# A nanobody against a DUF503 protein

The target is a DUF503 domain-containing protein from the Terrabacteria group: MPAFVGLLTIDLQIPGASTLKQKRSAVKSLRERLVRQFSASVAETDQLDDPRRATLAVACVSGDKKHVEKVLANIEAAACRDRDVIVEGAFAEIL

The binder starts as this nanobody: QVQLQESGGGLVQAGGSLRLSCAASGRSISTYTMGWFRQAPGKEREFVTAILPPDGITNYADSVKGRFTISRDNAKNTAYLQMNSLKPEDTAVYYCAGRRLDFGRTPEPYPYWGQGTQVTVSS

This is the structural model for those sequences.
Amino acid sequence: MPAFVGLLTIDLQIPGASTLKQKRSAVKSLRERLVRQFSASVAETDQLDDPRRATLAVACVSGDKKHVEKVLANIEAAACRDRDVIVEGAFAEIL
Amino acid sequence: QVQLQESGGGLVQAGGSLRLSCAASGRSISTYTMGWFRQAPGKEREFVTAILPPDGITNYADSVKGRFTISRDNAKNTAYLQMNSLKPEDTAVYYCAGRRLDFGRTPEPYPYWGQGTQVTVSS
Repeated sequence: MPAFVGLLTIDLQIPGASTLKQKRSAVKSLRERLVRQFSASVAETDQLDDPRRATLAVACVSGDKKHVEKVLANIEAAACRDRDVIVEGAFAEIL
Repeated sequence: QVQLQESGGGLVQAGGSLRLSCAASGRSISTYTMGWFRQAPGKEREFVTAILPPDGITNYADSVKGRFTISRDNAKNTAYLQMNSLKPEDTAVYYCAGRRLDFGRTPEPYPYWGQGTQVTVSS
């Protein structure tokens, strides 16, 4: 049975942050909510030294490719609804 | 492949309004996220807004919230940016961009771009 691994990269702006601590708090809150809601693995992987920007990597796995695609699309939508971040872009791959 | 062409740019006085259009061809945009970016002279290109398929969730940069509205007309295969209460700092080349989560493709945040349209806001 094949397993499908989906990787979503999300580019964020954090307009309410003026320090790295404030950015990390907003990003941590979003990351924890995405992990809880979607059972995904989420990490900040780029823009670590920019208080106004962050890049999240999101991974999920399933034996159903269409399920992976749907979960990743829902994760992007949830990030867009977050009131503390702005999603500037996103892209996904199946590995 | 989708091709994007912006139109509607021009010179407008501060406080005025302008509507940009992004006509798409080659593919339907109904499954695409459509976005607008802008680049002022000497500055990096910055995100303005995006509209997600299919339910039309929108996302706006703080600098334009309440003044700019993104929309789409899938029947005309066109995205729009309504810009109200324009300020001199909105002066830039505005770019339409598109993306879709096409699994198995080369990963880029926005692989499809128009050529840009100039917006100049005079004080």

The site pairs a target helix, carrying Glu76, Ala77, Cys80 and Arg81, with a strand running from Ile86 to Glu93. The binder's CDR2 lies mainly against the helix, while CDR3 reaches both. Numbering is sequential along each chain, not by an antibody scheme.

All structures and outcomes here are a model's predictions, plausible but untested by experiment. Each trial is compared with the parent, the best design so far.

## D102L + F103Y

In CDR3, Asp102 grazes target Ala92, and Phe103 packs against target Glu69, Leu72 and Ala92 through Ile94. Is predicted binding lost with these swaps?

Result: Yes, it declines. The variant has no reliable pose, so the cause is unclear.

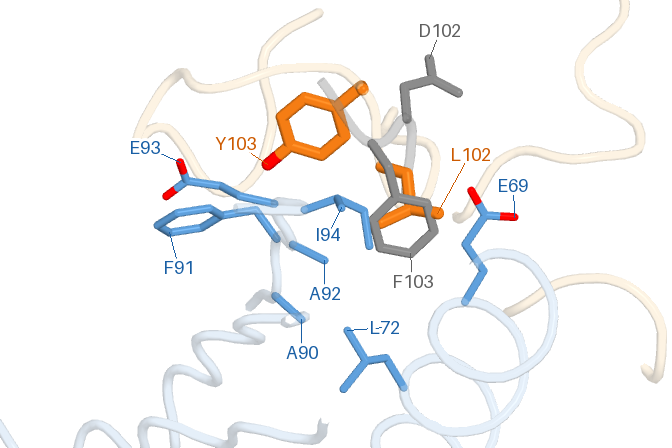
F103Y + D102L overlaid on the parent's pose near target Leu72 and Ala92, with old side chains gray, new ones orange and target residues blue. Only one of the repeated predictions is pictured each time, with dashes for its possible hydrogen bonds; the text goes by what most predictions agree on, which may be fewer bonds.

## L52W + F103R

Leu52 in CDR2 rests on target Glu76, Ala77 and Cys80, and Phe103 spans helix and strand. Is this a better, worse or equivalent binder?

Result: Predicted to be far worse. The model cannot place it confidently. Tryptophan may be too bulky against the helix, but neither swap is tested alone.

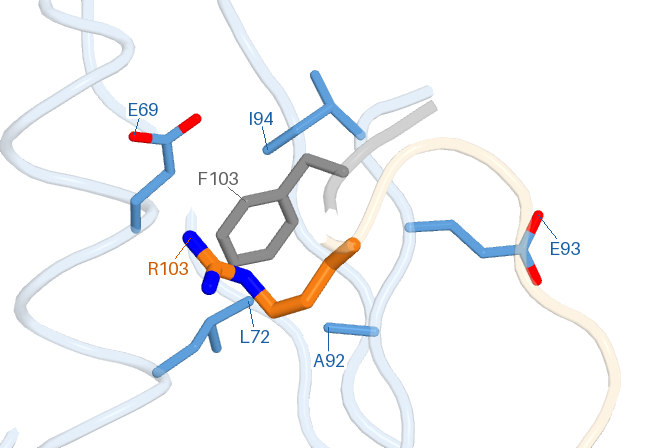
F103R overlaid on the parent's pose near target Glu69, Leu72 and Glu93.

## T33N + F103L + Y110H

Thr33 in CDR1 brushes target Glu76, Tyr110 brushes target Glu88 and Gly89, and Phe103 sits as before. Does the variant hold on more tightly?

Result: Seemingly not; its predicted grip loosens greatly. No dependable pose shows why.

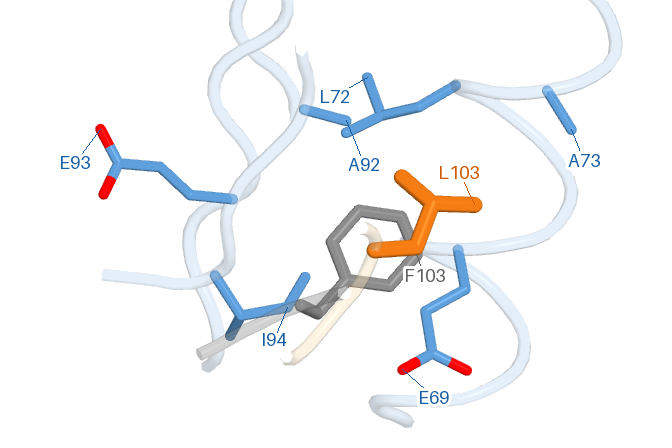
F103L near target Leu72, Ala92 and Ile94.

## E108G + Y110W

Glu108 only grazes target Phe91, and Tyr110 is just as lightly engaged at target Glu88 and Gly89. Could you tell me whether this variant binds more tightly or more loosely?

Result: More tightly, by prediction, and it becomes the parent. Trp110 packs against both residues and hydrogen-bonds to the target's Glu88 backbone, while Gly108 stays peripheral. Binder Leu101 gains target Ala90 and Ala92, and binder Gly104 forms a backbone hydrogen bond with that Ala92, though the binder's Pro107 and Pro109 stop packing on target Phe91.

Tryptophan's broad ring and NH plausibly suit the exposed strand, and glycine may let the loop resettle.

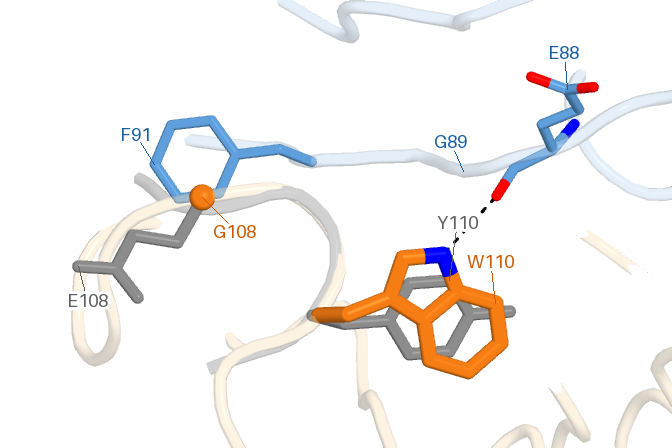
Y110W + E108G beside target Glu88, Gly89 and Phe91.

## N59L + P109F + W110Y

Asn59 in CDR2 touches target Ile86 and hydrogen-bonds to the target's Val87 backbone. Pro109 lies on target Gly89 and Ala90, and Trp110 bonds to target Glu88. Would this variant bind better or worse?

Result: Much worse, the model predicts, with no trustworthy pose. Leucine cannot make asparagine's side-chain hydrogen bond, which may contribute.

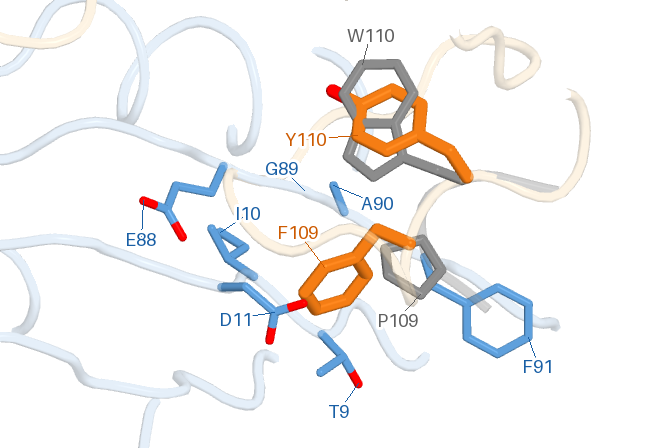
P109F + W110Y overlaid on the parent's pose along target Glu88 to Phe91.

## N59W + F103L + G108W

Asn59 holds the strand, Phe103 now also shares a backbone hydrogen bond with target Ala92, and Gly108 skims target Ala90 and Phe91. Is binding lost?

Result: Yes, predicted binding falls sharply. The placement is uncertain, though two added tryptophans may be hard to accommodate.

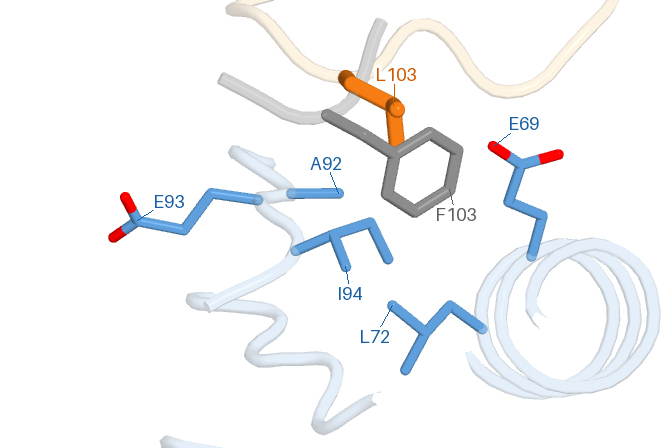
F103L near target Glu69, Leu72 and Ala92.

## P107R + G108D

Both Pro107 and Gly108 make only glancing contact around target Phe91. Better binder, worse binder, or equivalent?

Result: A better binder in the model, and the new parent. Arg107 packs on target Phe91 and forms a salt bridge with target Glu93. Asp108 remains marginal, and binder Pro109 regains Phe91. Arginine seems well matched here, offering a long stem to the ring and a positive tip to the acid, although aspartate's share is unknown.

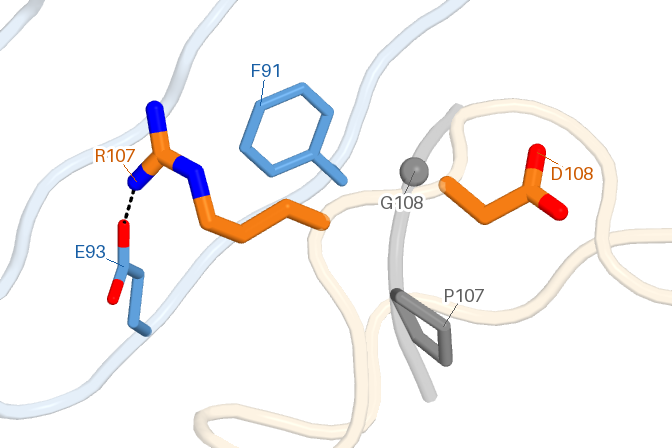
P107R + G108D beside target Phe91 and Glu93.

## L52H + R99Y + T106P

Leu52 covers the helix. Arg99 forms a salt bridge with target Glu76 and packs on target Gly89 and Ala90, while Thr106 grazes target Phe91 and Ala92. Does the grip tighten?

Result: Seemingly not; it is predicted to loosen greatly. His52 keeps only target Cys80, Tyr99 trades the salt bridge for a hydrogen bond, and Pro106 hardly engages. Binder Ile57 loses target Ala77, and Asn59 loses its bond to target Val87. Poorer packing and the missing charge probably both count.

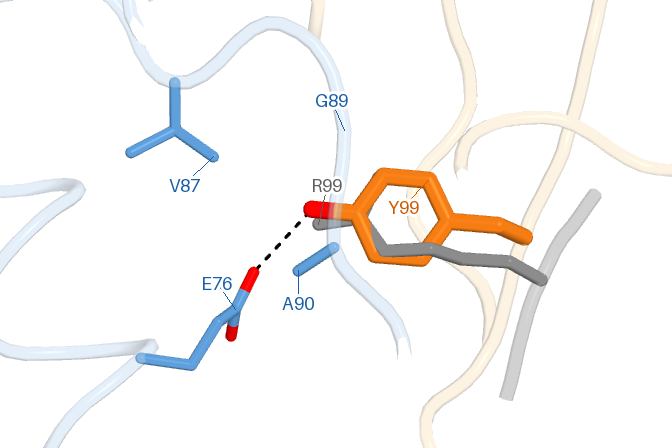
R99Y among target Glu76, Val87, Gly89 and Ala90.

## N59Y + L101F + R107A

Asn59 bonds to the backbone of target Cys80 and Val87. Leu101 nestles among target Leu8, Ala73, Ala90 and Phe91, and Arg107 pairs with target Glu93. Would you expect tighter or looser binding?

Result: Far looser, by prediction, and without a settled pose. Alanine cannot form the salt bridge, and the larger rings may crowd their sites.

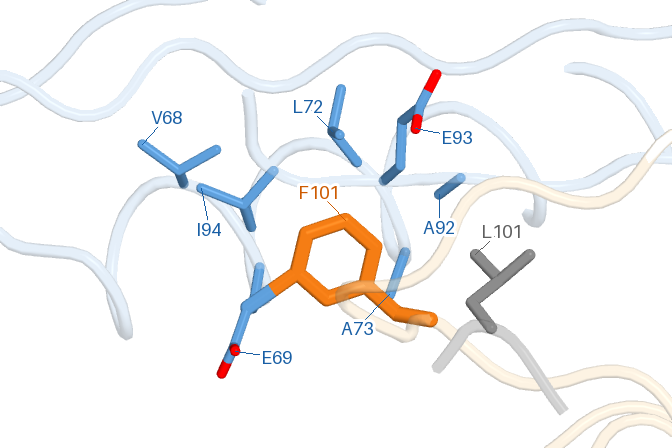
L101F near target Leu72, Ala73 and Ala92.

## L52S + R107T

Leu52 sits on the helix, and Arg107 on target Phe91 and Glu93. Would this variant bind better or worse than the parent?

Result: Worse, according to the model. Ser52 scarcely reaches target Cys80, and Thr107 keeps Phe91 without the salt bridge. The binder's Ile57, Asn59 and Arg99 also shed contacts. Both replacements look too short for their roles.

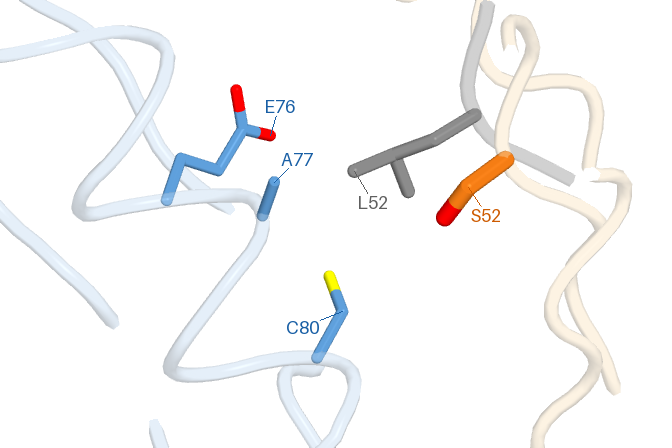
L52S beside target Glu76, Ala77 and Cys80.

## N59H + L101S

Asn59 links to the target's backbone, and Leu101 occupies a nonpolar patch between helix and strand. Is binding lost here?

Result: Yes, the predicted decline is steep. No convincing pose emerges, but small, polar serine would presumably leave that patch poorly covered.

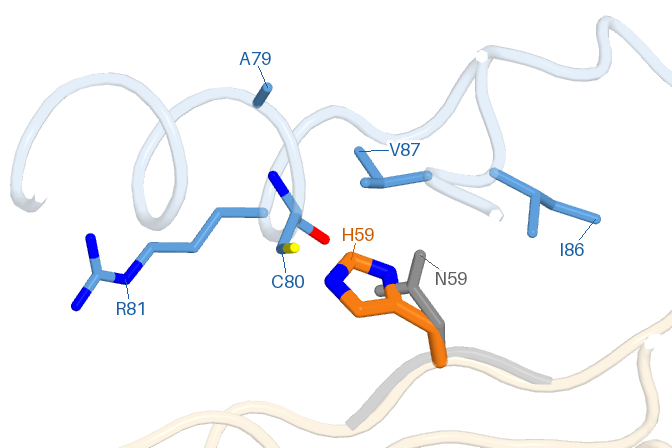
N59H overlaid on the parent's pose near target Cys80, Ile86 and Val87.

## R99A + G104W

Arg99 pairs with target Glu76, and Gly104 shares a backbone hydrogen bond with target Ala92. Better, worse, or equivalent?

Result: A far worse binder by prediction, with no secure placement. Alanine gives up the charge pair, and tryptophan may not fit where glycine did.

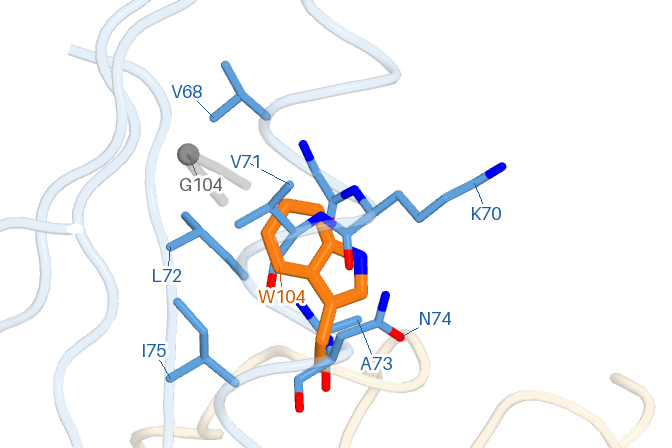
G104W overlaid on the parent's pose near target Glu69, Leu72 and Ala73.

## P54N + R107K

Pro54 has no lasting target contact, while Arg107 engages target Phe91 and Glu93. Does this variant hold on more tightly?

Result: Seemingly not; its predicted grip stays similar, and the parent stands. Asn54 remains out of contact, and binder Ile57 loses target Cys80. Lys107 keeps both the packing and the salt bridge, suggesting that either long, positive side chain serves.

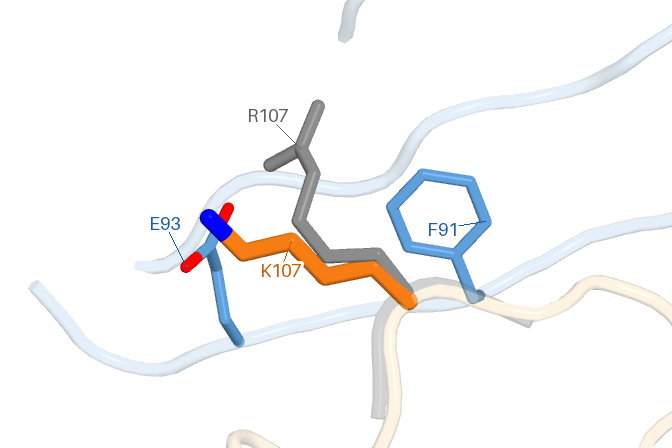
R107K beside target Phe91 and Glu93.

## I57V + R100K + F103H

Ile57 packs against target Ala77, Cys80 and Arg81. Arg100 has no steady partner, and Phe103 still spans helix and strand. Can you say whether binding becomes tighter or looser?

Result: Tighter, the model predicts, and this becomes the parent. Val57 keeps only target Arg81, and neither Lys100 nor His103 holds a steady contact. These contacts do not explain the gain, but they suggest that Phe103's packing is dispensable.

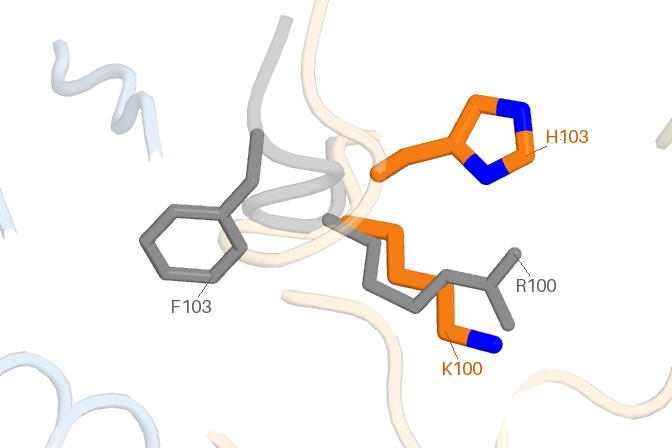
F103H + R100K with the old binder overlaid on the new pose, and no target residue close enough to draw.

## L52M + L101K

Leu52 lies on the helix, and Leu101 now touches target Leu8, Leu72, Ala73 and Ala90 through Ala92. Would the variant bind better or worse?

Result: Far worse, by prediction. Met52 retains target Glu76 and Ala77 but loses Cys80, and Lys101 makes no stable contact. A charge is probably unwelcome in that nonpolar patch.

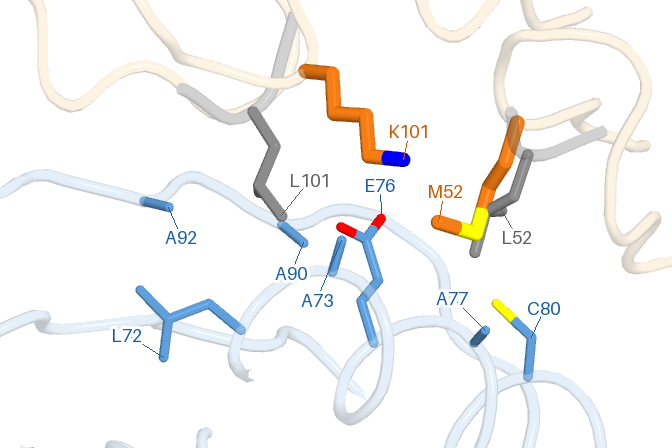
L101K + L52M near target Leu72, Glu76, Cys80 and Ala90.

## L52H + R107P

Leu52 packs on the helix, and Arg107 bridges to target Glu93. Is binding lost with this pair?

Result: Yes, predicted binding drops heavily, and the pose is unresolved. Proline removes the charge, and histidine may again cover the helix poorly.

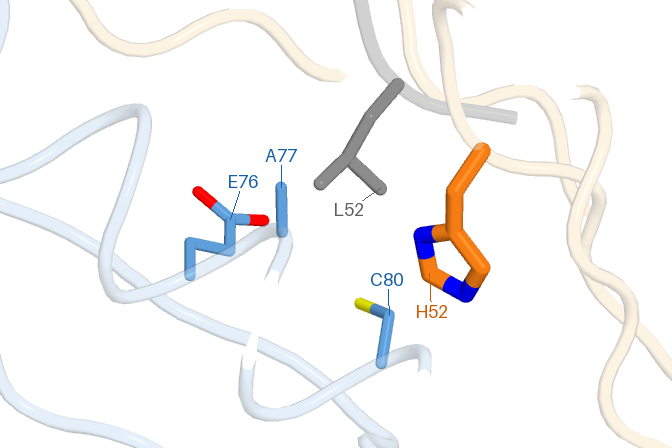
L52H beside target Glu76, Ala77 and Cys80.

## L52Q + D102I

Leu52 touches target Glu76, Ala77 and Cys80, while Asp102 now has no steady contact. Better binder, worse binder, or equivalent?

Result: A worse binder in the model. Gln52 hydrogen-bonds to target Glu76 and keeps Cys80 but loses Ala77. Ile102 packs on target Glu69, Ala92 and Ile94, and binder Leu101 gains a backbone bond to that Ala92. The added contacts evidently do not compensate, perhaps because the helix prefers leucine's nonpolar shape.

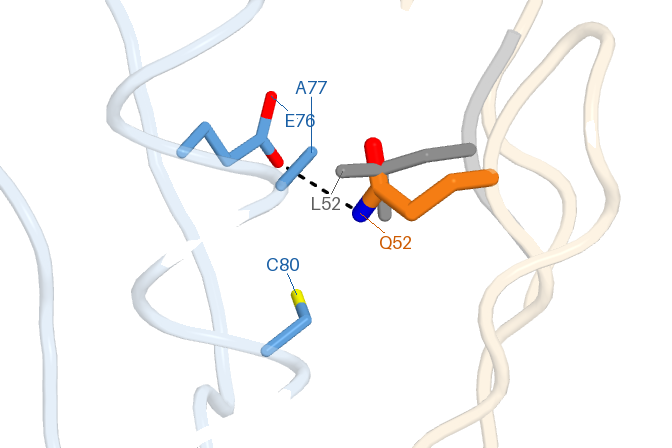
L52Q beside target Glu76, Ala77 and Cys80.

## What this target wants

The best design carries I57V + R100K + F103H + P107R + E108D + Y110W. It has a confidently modelled interface and is predicted to bind far better than the start: QVQLQESGGGLVQAGGSLRLSCAASGRSISTYTMGWFRQAPGKEREFVTAILPPDGVTNYADSVKGRFTISRDNAKNTAYLQMNSLKPEDTAVYYCAGRKLDHGRTRDPWPYWGQGTQVTVSS

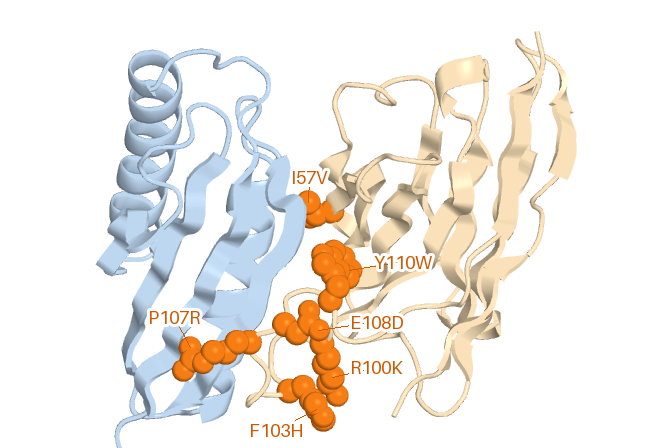
The final complex, with the target pale blue, the binder pale orange and side chains that differ from the start as orange spheres.

Swaps always came in groups, so each position's role is an inference. The predictions favor leucine at binder positions 52 and 101, one on the helix and one in the nonpolar patch beside it. They favor Arg99 against target Glu76, and arginine or lysine at 107 against target Phe91 and Glu93.

Along the strand, they favor side chains that bond to the target's backbone: Asn59 to Val87, and Trp110 to Glu88. Binder Pro109 and Val57 add packing, as do the untested framework residues Phe47 and Asp62.

The predictions argue against rings or polar groups replacing either leucine, larger or nonpolar replacements for Asn59, and removing the positive charge at 99 or 107. They also caution against equating more contacts with a better design.